User: The target is a bacterial AP2 domain-containing protein.

Target sequence: MATLEKNPPVHKIQNGRVQASIWEQTSEKGKFLSVTFKIGYQQQSEWKNGHSYQAHELDALIDTAIDAKEWMRQHRLSKAKAA

Starting minibinder sequence: SDEEEFAATLQILAQPLLAILADLYGGPVKEVTPNEQYDVDFDEDGDIDEEKIAKKNGLDPKKKKPKNPEVDKALKRIKKLIKEQIKEYKKAKQ

Predicted structure:
Amino acid sequence: MATLEKNPPVHKIQNGRVQASIWEQTSEKGKFLSVTFKIGYQQQSEWKNGHSYQAHELDALIDTAIDAKEWMRQHRLSKAKAA
Amino acid sequence: SDEEEFAATLQILAQPLLAILADLYGGPVKEVTPNEQYDVDFDEDGDIDEEKIAKKNGLDPKKKKPKNPEVDKALKRIKKLIKEQIKEYKKAKQ
């Protein structure tokens, strides 16, 4: 019996150090998509993922969000057309 | 549905908004799980109430950093995007 936490993301988008992960979730109404964001950075010579952004990274974050929204819209249209 | 697409749009766009607010107030960003829904708070004038949203997400208005043009520009950009999506959704419902 699978849970939503065990499924890998269905798509990833990368703009610089900013990554969006797109997840397929299941509800009583059917399947839907959601998005999470993270940014890679180095601390003590280790790569880590964070959620704090420097000012110059904010446009990349917004761009990544726009890209994710467009991908999900096109994915929805593709699925509806195939049905 | 229109409702599902709108909820997904808010879940996506609220996250950059929260990240920008965390930068502005010098606090951590709440990590969003894939199954969370997001509400956007509005002030009395119908504008996005950034201070109320910041407080709900554990940020301290007393720690607000001095003005930074790059952060202010990004904040205006994401607020405009969110307002546009809400406006389009309300028009589609009429």
């Amino acid at each position: 019996m699978a849970t939503l936490e065990k499924n890998p993301p269905v798509h990833k988008i990368q703009n610089g150090r900013v990554q969006a992960s797109i997840w397929e979730q299941t509800s009583e109404k059917g399947k839907f998509l959601s998005v999470t964001f993270k940014i890679g950075y180095q601390q003590q010579s280790e790569w880590k993922n964070g959620h704090s952004y420097q000012a110059h990274e904010l446009d990349a974050l917004i761009d990544t969000a726009i890209d994710a929204k467009e991908w999900m819209r096109q994915h929805r249209l593709s699925k509806a057309k195939a049905a | 549905s229109d409702e599902e697409e709108f909820a997904a749009t808010l879940q996506i766009l609220a996250q950059p908004l929260l990240a920008i607010l965390a930068d502005l107030y010098g606090g951590p960003v709440k990590e969003v799980t894939p199954n969370e829904q997001y509400d956007v708070d509005f002030d009395e004038d119908g504008d996005i109430d950034e201070e109320k949203i910041a407080k709900k997400n554990g940020l301290d208005p007393k720690k607000k950093k001095p003005k930074n043009p790059e952060v202010d520009k990004a904040l205006k950009r994401i607020k405009k995007l969110i307002k546009e999506q809400i406006k389009e959704y309300k028009k589609a419902k009429q």

Model: All structures and binding outcomes discussed here are computational predictions, not measurements.

User: What do the binder mutations A19Y and A74V do?

Model: Together they leave predicted binding about the same. In the binder's first helix, Y19 keeps alanine's contact with target Y53, reaches I39 and L61, and hydrogen-bonds to the F37 backbone. In the third helix, V74 extends from target L58 to A55, D59 and I62. Losses elsewhere, including binder Q11's hydrogen bond to the target V35 backbone, may offset this. The starting design remains the parent, the best so far.

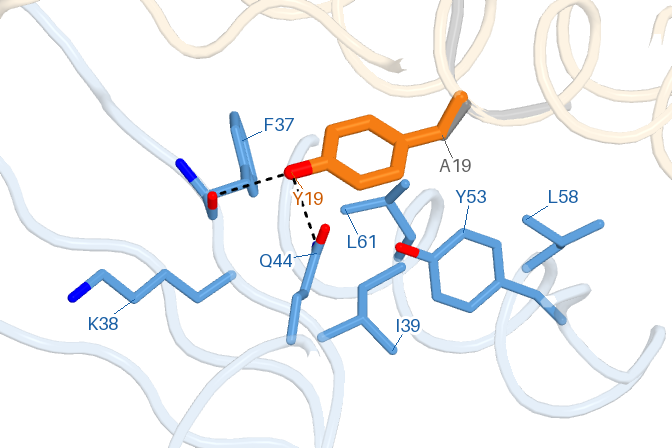
A19Y near target F37, I39, Y53 and L61, with the old side chain gray, the new one orange and target residues blue. These views use one predicted model apiece and draw its polar contacts as dashes; the text follows the consensus of the predictions, so the two can differ.

User: What about L13P with Q15A?

Model: This pair is predicted to weaken binding and is dropped. P13 loses leucine's faint contact with target A65, while A15 still touches target F37 but cannot make glutamine's hydrogen bond to the V35 backbone. Proline may also strain the first helix, so either mutation could be responsible.

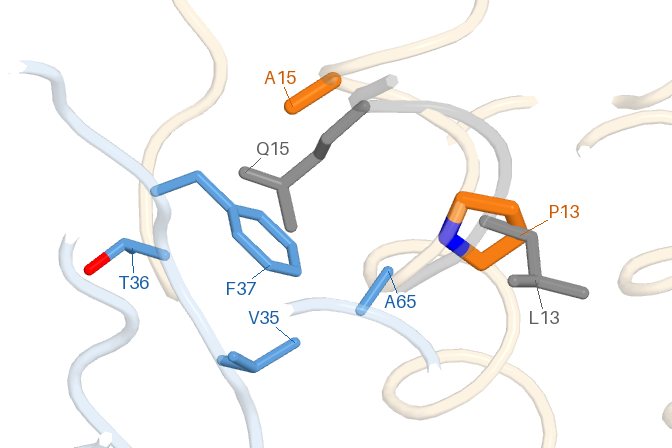
Q15A and L13P beside target V35, F37 and A65.

User: And E4N with E70D?

Model: The modelled interface holds steady, so the parent stays. Binder E4 only grazes target R76, and N4 has no stable partner. In the third helix, D70 rests against target A55 just as glutamate does.

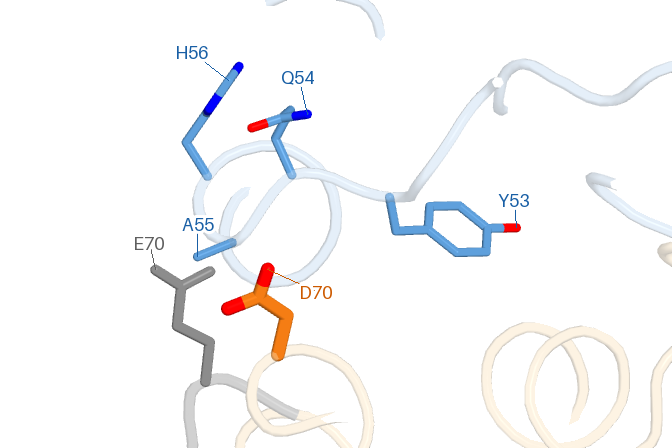
E70D with target A55 and H56.

User: How does a candidate with I20L and D23R fare?

Model: It is predicted to bind about as tightly as the parent and is not kept. In the first helix, leucine preserves isoleucine's hydrophobic contact with target L58. R23, like aspartate, merely skims target Y53, A55 and L58, so the reversed charge finds no firm partner.

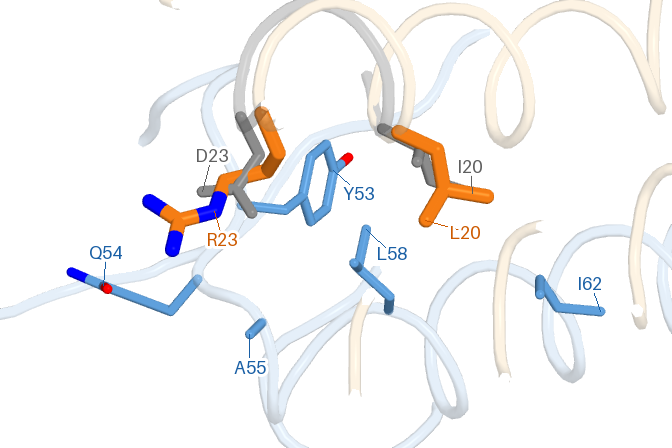
D23R and I20L near target Y53, A55 and L58.

User: What does P34Y do?

Model: The modelled interaction is essentially unchanged, and the parent stays. The binder's loop proline lies against target W23, Q25 and T36, with a backbone hydrogen bond to S34. Tyrosine only rests on S34, so those particular contacts appear dispensable.

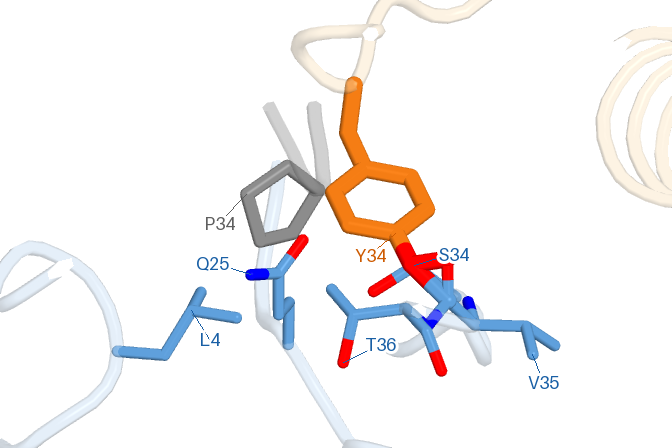
P34Y near target Q25, S34 and T36, with the old binder overlaid on the new pose.

User: What if D23V accompanies P34Y?

Model: The modelled interface improves, and this candidate becomes the parent. V23 settles against target L58, which aspartate only brushes. Y34 contacts target W23 and Q25, with backbone hydrogen bonds to Q25 and S34. Since P34Y alone is neutral, valine probably matters, on its own or together with tyrosine. A small nonpolar side chain plausibly suits L58 better than aspartate or arginine does.

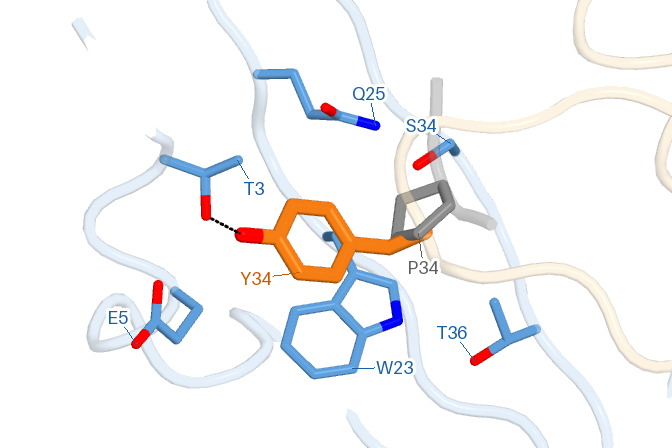
P34Y beside target W23, Q25 and S34.

User: How about E70D on this parent?

Model: Predicted binding barely moves, so E70 stays. The shorter acid trades contact with target H56 for A55, suggesting that either length fits here.

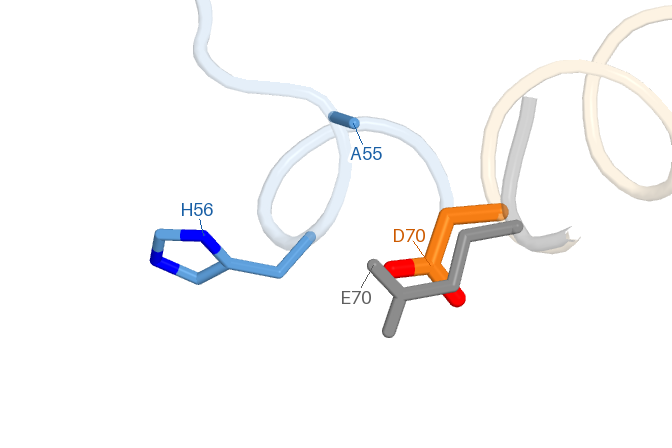
E70D next to target A55 and H56.

User: What happens with I12M?

Model: I12M is predicted to strengthen binding and is carried forward. In the first helix, isoleucine touches target V35, A65 and M72, whereas methionine reaches V35, F37, A65, A68 and K69. Its longer, flexible side chain may fit this largely hydrophobic patch between target strand and helix better than branched isoleucine. Binder P16 also gains contact with target F37, and binder V23 with target Y53 and A55.

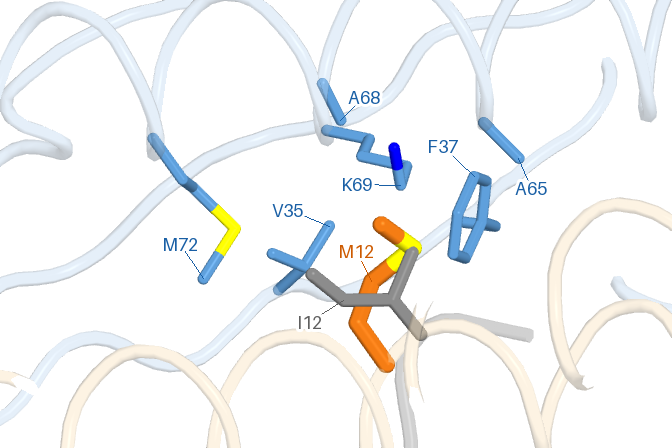
I12M among target V35, F37, A65, A68, K69 and M72.

User: And E31Y?

Model: The modelled interaction is no stronger or weaker, and the parent stays. The binder's loop glutamate has no lasting contact, while tyrosine leans on target H51. That added contact appears insufficient by itself.

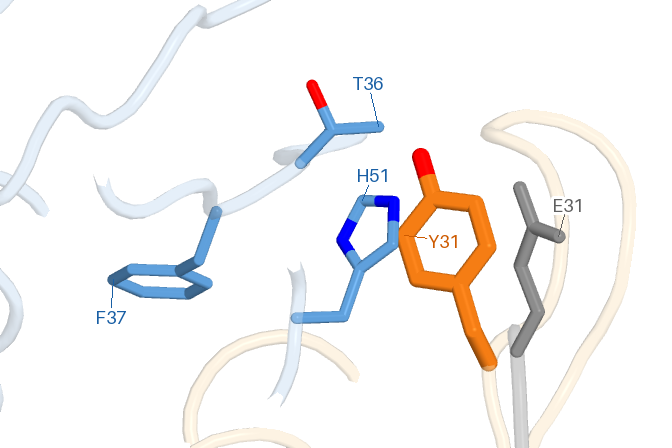
E31Y near target T36, F37 and H51.

User: What does P28K change?

Model: It leaves the modelled interface much as it is and is set aside. This loop proline makes no regular contact and lysine only grazes target S52, so the position looks peripheral.

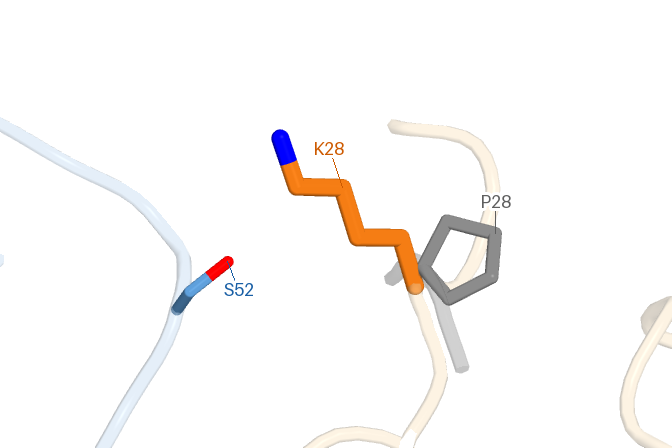
P28K beside target S52.

User: How does A8S fare?

Model: Predicted binding stays level, so the binder keeps A8. Alanine lightly touches target L33 and M72, while serine's hydroxyl hydrogen-bonds to the L33 backbone. Binder E88 also gains a salt bridge with target K69. These polar contacts may only repay the cost of displacing water.

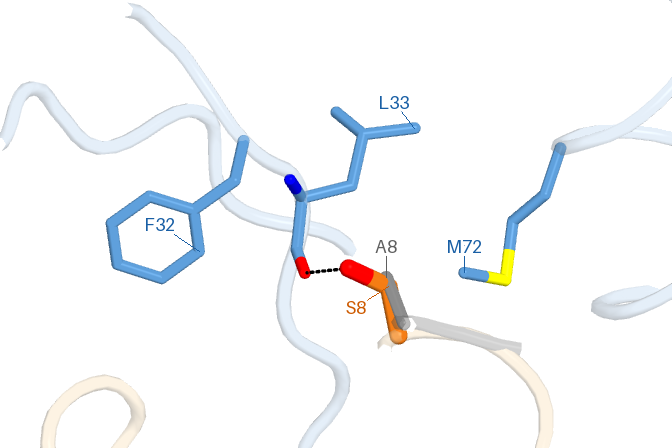
A8S with target F32, L33 and M72.

User: What about E5Q and K73F?

Model: The candidate is predicted to bind much like the parent and is not adopted. Binder position 5 moves from target R76 to F32 and L33, hydrogen-bonding to the L33 backbone. F73 gives up lysine's salt bridge with target D59 and scarcely reaches that residue. Gain and loss may cancel.

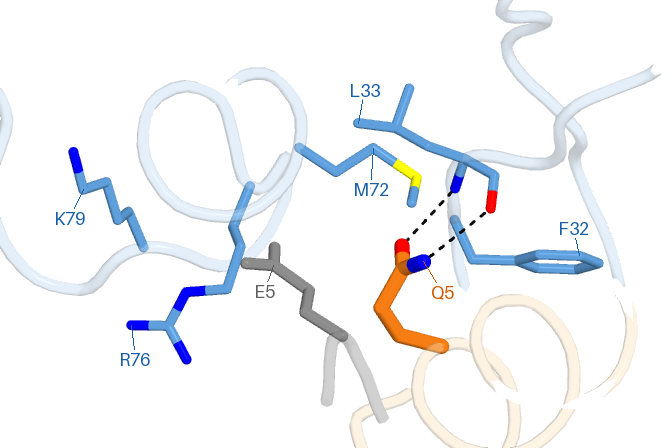
E5Q near target F32, L33 and R76.

User: And M12G with I78H?

Model: The modelled interaction stays about as strong, and the parent is retained. G12 loses nearly all of methionine's packing, only brushing target V35 and F37, while H78 keeps isoleucine's contact with target I62. Binder Q15 also loses its bond to target V35. New polar contacts from binder D2 and E4 to target R76, S78 and S27 might compensate, but the contacts do not really explain this tolerance. Side-chain bulk at position 12 cannot be the whole story.

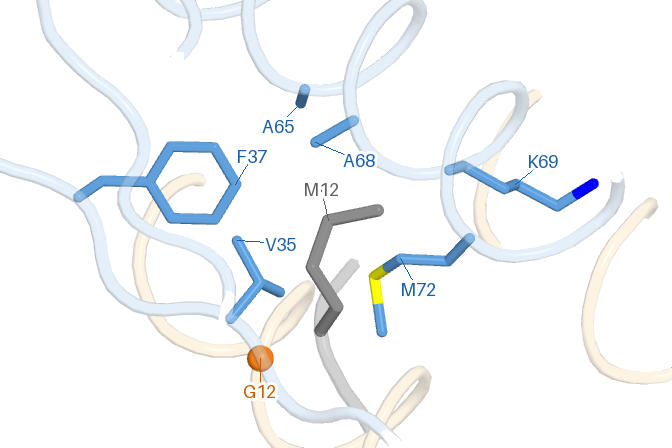
M12G among target V35, F37, A65 and A68.

User: What comes of A8V with Q15F?

Model: The modelled interface deteriorates sharply, and both are discarded. V8 makes firmer contact with target M72. F15 spreads over target F37, Y53 and L61 but loses glutamine's hydrogen bond to the V35 backbone, and binder M12 and P16 both lose target F37. The ring may crowd its neighbours while leaving a backbone group unpaired, though A8V could share the blame.

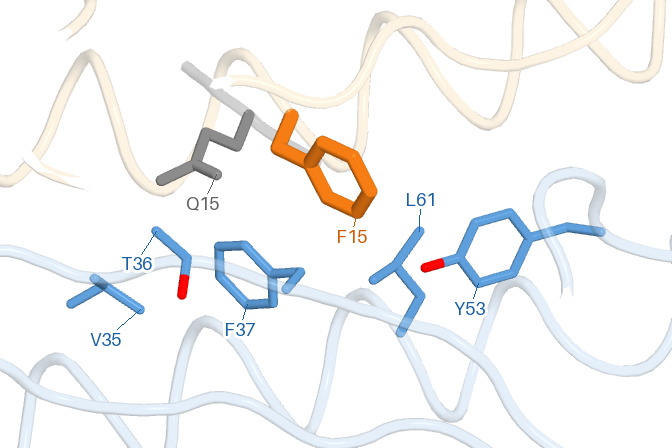
Q15F beside target V35, F37, Y53 and L61.

User: How about M12I and Y34F?

Model: This candidate is predicted to bind more weakly, so the parent stays. I12 regains target M72 but loses F37 and A68, and the contacts that binder P16 and V23 gain with methionine disappear. Either ring at position 34 only skims target S34 and T36 in these models. The earlier I12M result makes the reversal the likelier cause, although Y34F is not tested alone.

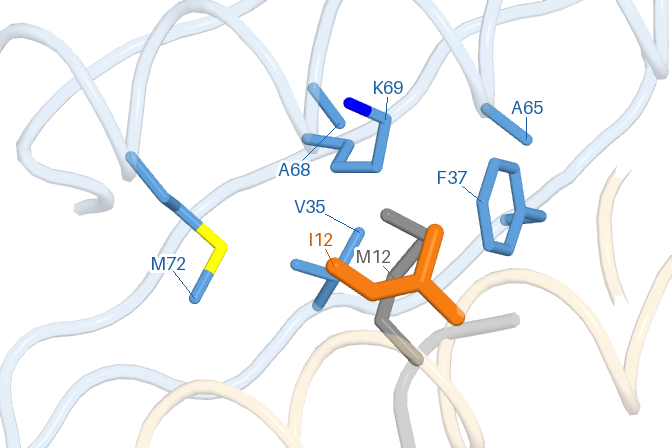
M12I among target V35, F37, A68 and M72.

User: What do A74V and L81H do?

Model: The modelled interaction gets weaker, and neither is kept. V74 adds target D59 to alanine's L58 contact, but binder V23 loses target A55 and L58. H81 still meets target I66, though it is more polar than leucine. A74V is tolerated alongside A19Y, which casts suspicion on histidine without excluding crowding by valine now that V23 is present.

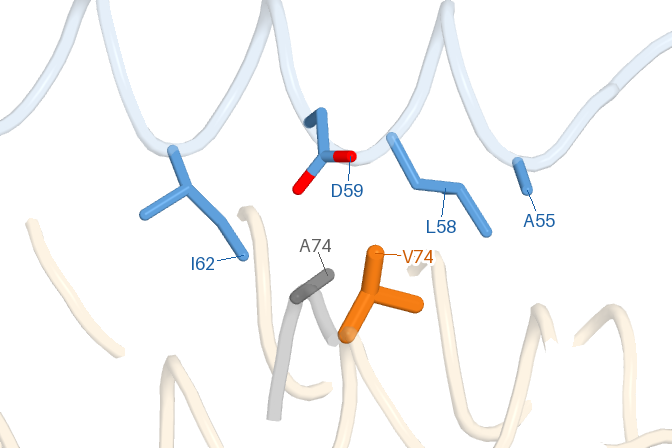
A74V near target A55, L58, D59 and I62.

User: And Y34E with E88M?

Model: There is little change in predicted binding, and the parent stands. E34 touches target W23 in place of tyrosine's faint contacts with S34 and T36. M88 loses glutamate's slight contact with target R73. Binder D2 and E5 gain salt bridges to target R76, without net benefit.

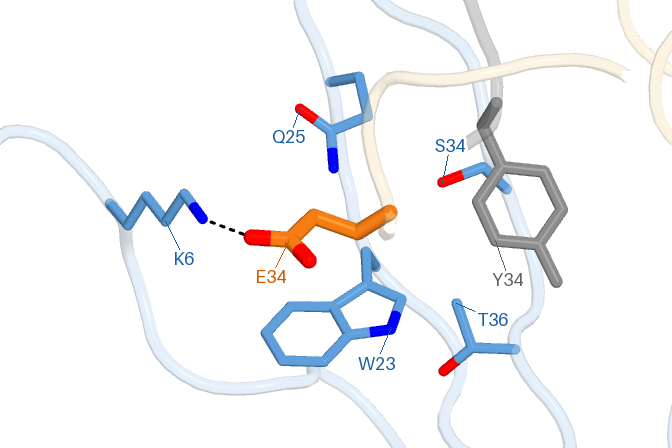
Y34E near target W23, S34 and T36, with the old binder overlaid on the new pose.

User: What happens with T9D and E31Y?

Model: The candidate is predicted to bind more tightly and becomes the parent. In the first helix, T9 rests against target K69, whereas D9 forms a salt bridge with target R76. Y31 again supplies the contact with target H51 that glutamate lacks, and binder S1 and E4 engage the target around S27, K29 and F32. E31Y alone is neutral on the same parent, so D9 probably makes the difference, perhaps together with Y31. Its negative charge suits this basic stretch of the target helix.

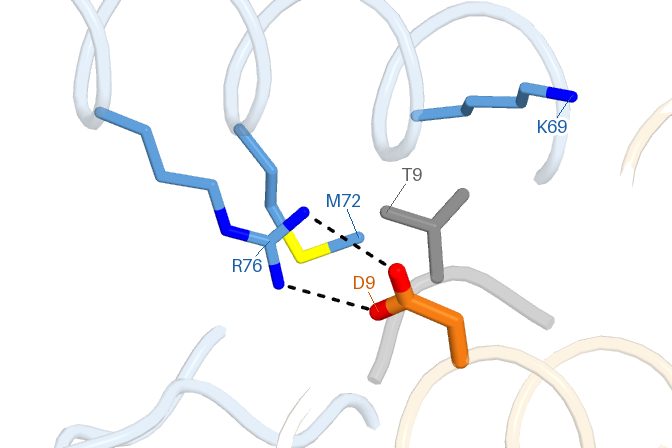
T9D with target K69, M72 and R76.

User: Which design is best overall?

Model: That candidate, which carries T9D, I12M, D23V, E31Y and P34Y. It is predicted to bind far more tightly than the starting design, and its interface is modelled with confidence.

Final sequence: SDEEEFAADLQMLAQPLLAILAVLYGGPVKYVTYNEQYDVDFDEDGDIDEEKIAKKNGLDPKKKKPKNPEVDKALKRIKKLIKEQIKEYKKAKQ

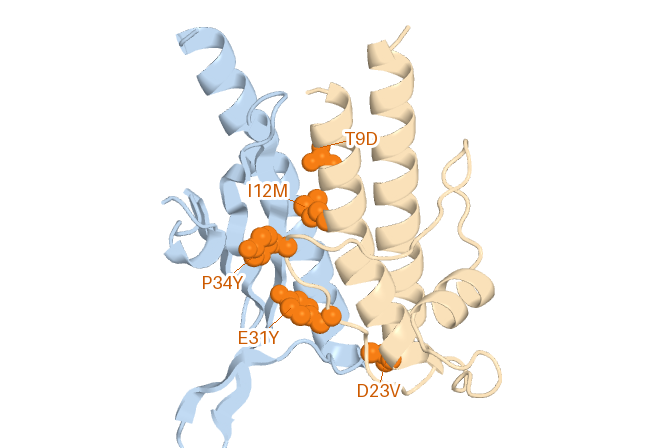
The whole final complex, with the target pale blue, the binder pale orange and side chains that differ from the start as orange spheres.

User: What does this target want from a binder?

Model: The predictions favor a hydrophobic centre with polar contacts around it. On the binder's first helix, M12 and P16 cover target V35, F37, L61 and M72, with flexible methionine preferred over isoleucine, although glycine is tolerated alongside I78H. Nonpolar side chains at binder positions 20, 23 and 74 surround target L58, while binder I78 and L81 meet target I62 and I66.

Around that centre, the favored design has binder Q15 hydrogen-bonding to the target V35 backbone, an acid at position 9 facing target R76, and basic residues at 73 and 77 facing the acidic patch of target D59 and D63. The binder's loop positions 28, 31 and 34 make little difference when mutated alone.

The predictions argue against replacing Q15 with alanine or phenylalanine, putting proline at 13, enlarging A8 to valine, and combining V74 with H81, though all these warnings come from paired mutations. Extra contacts do not reliably strengthen predicted binding, especially when they displace existing ones.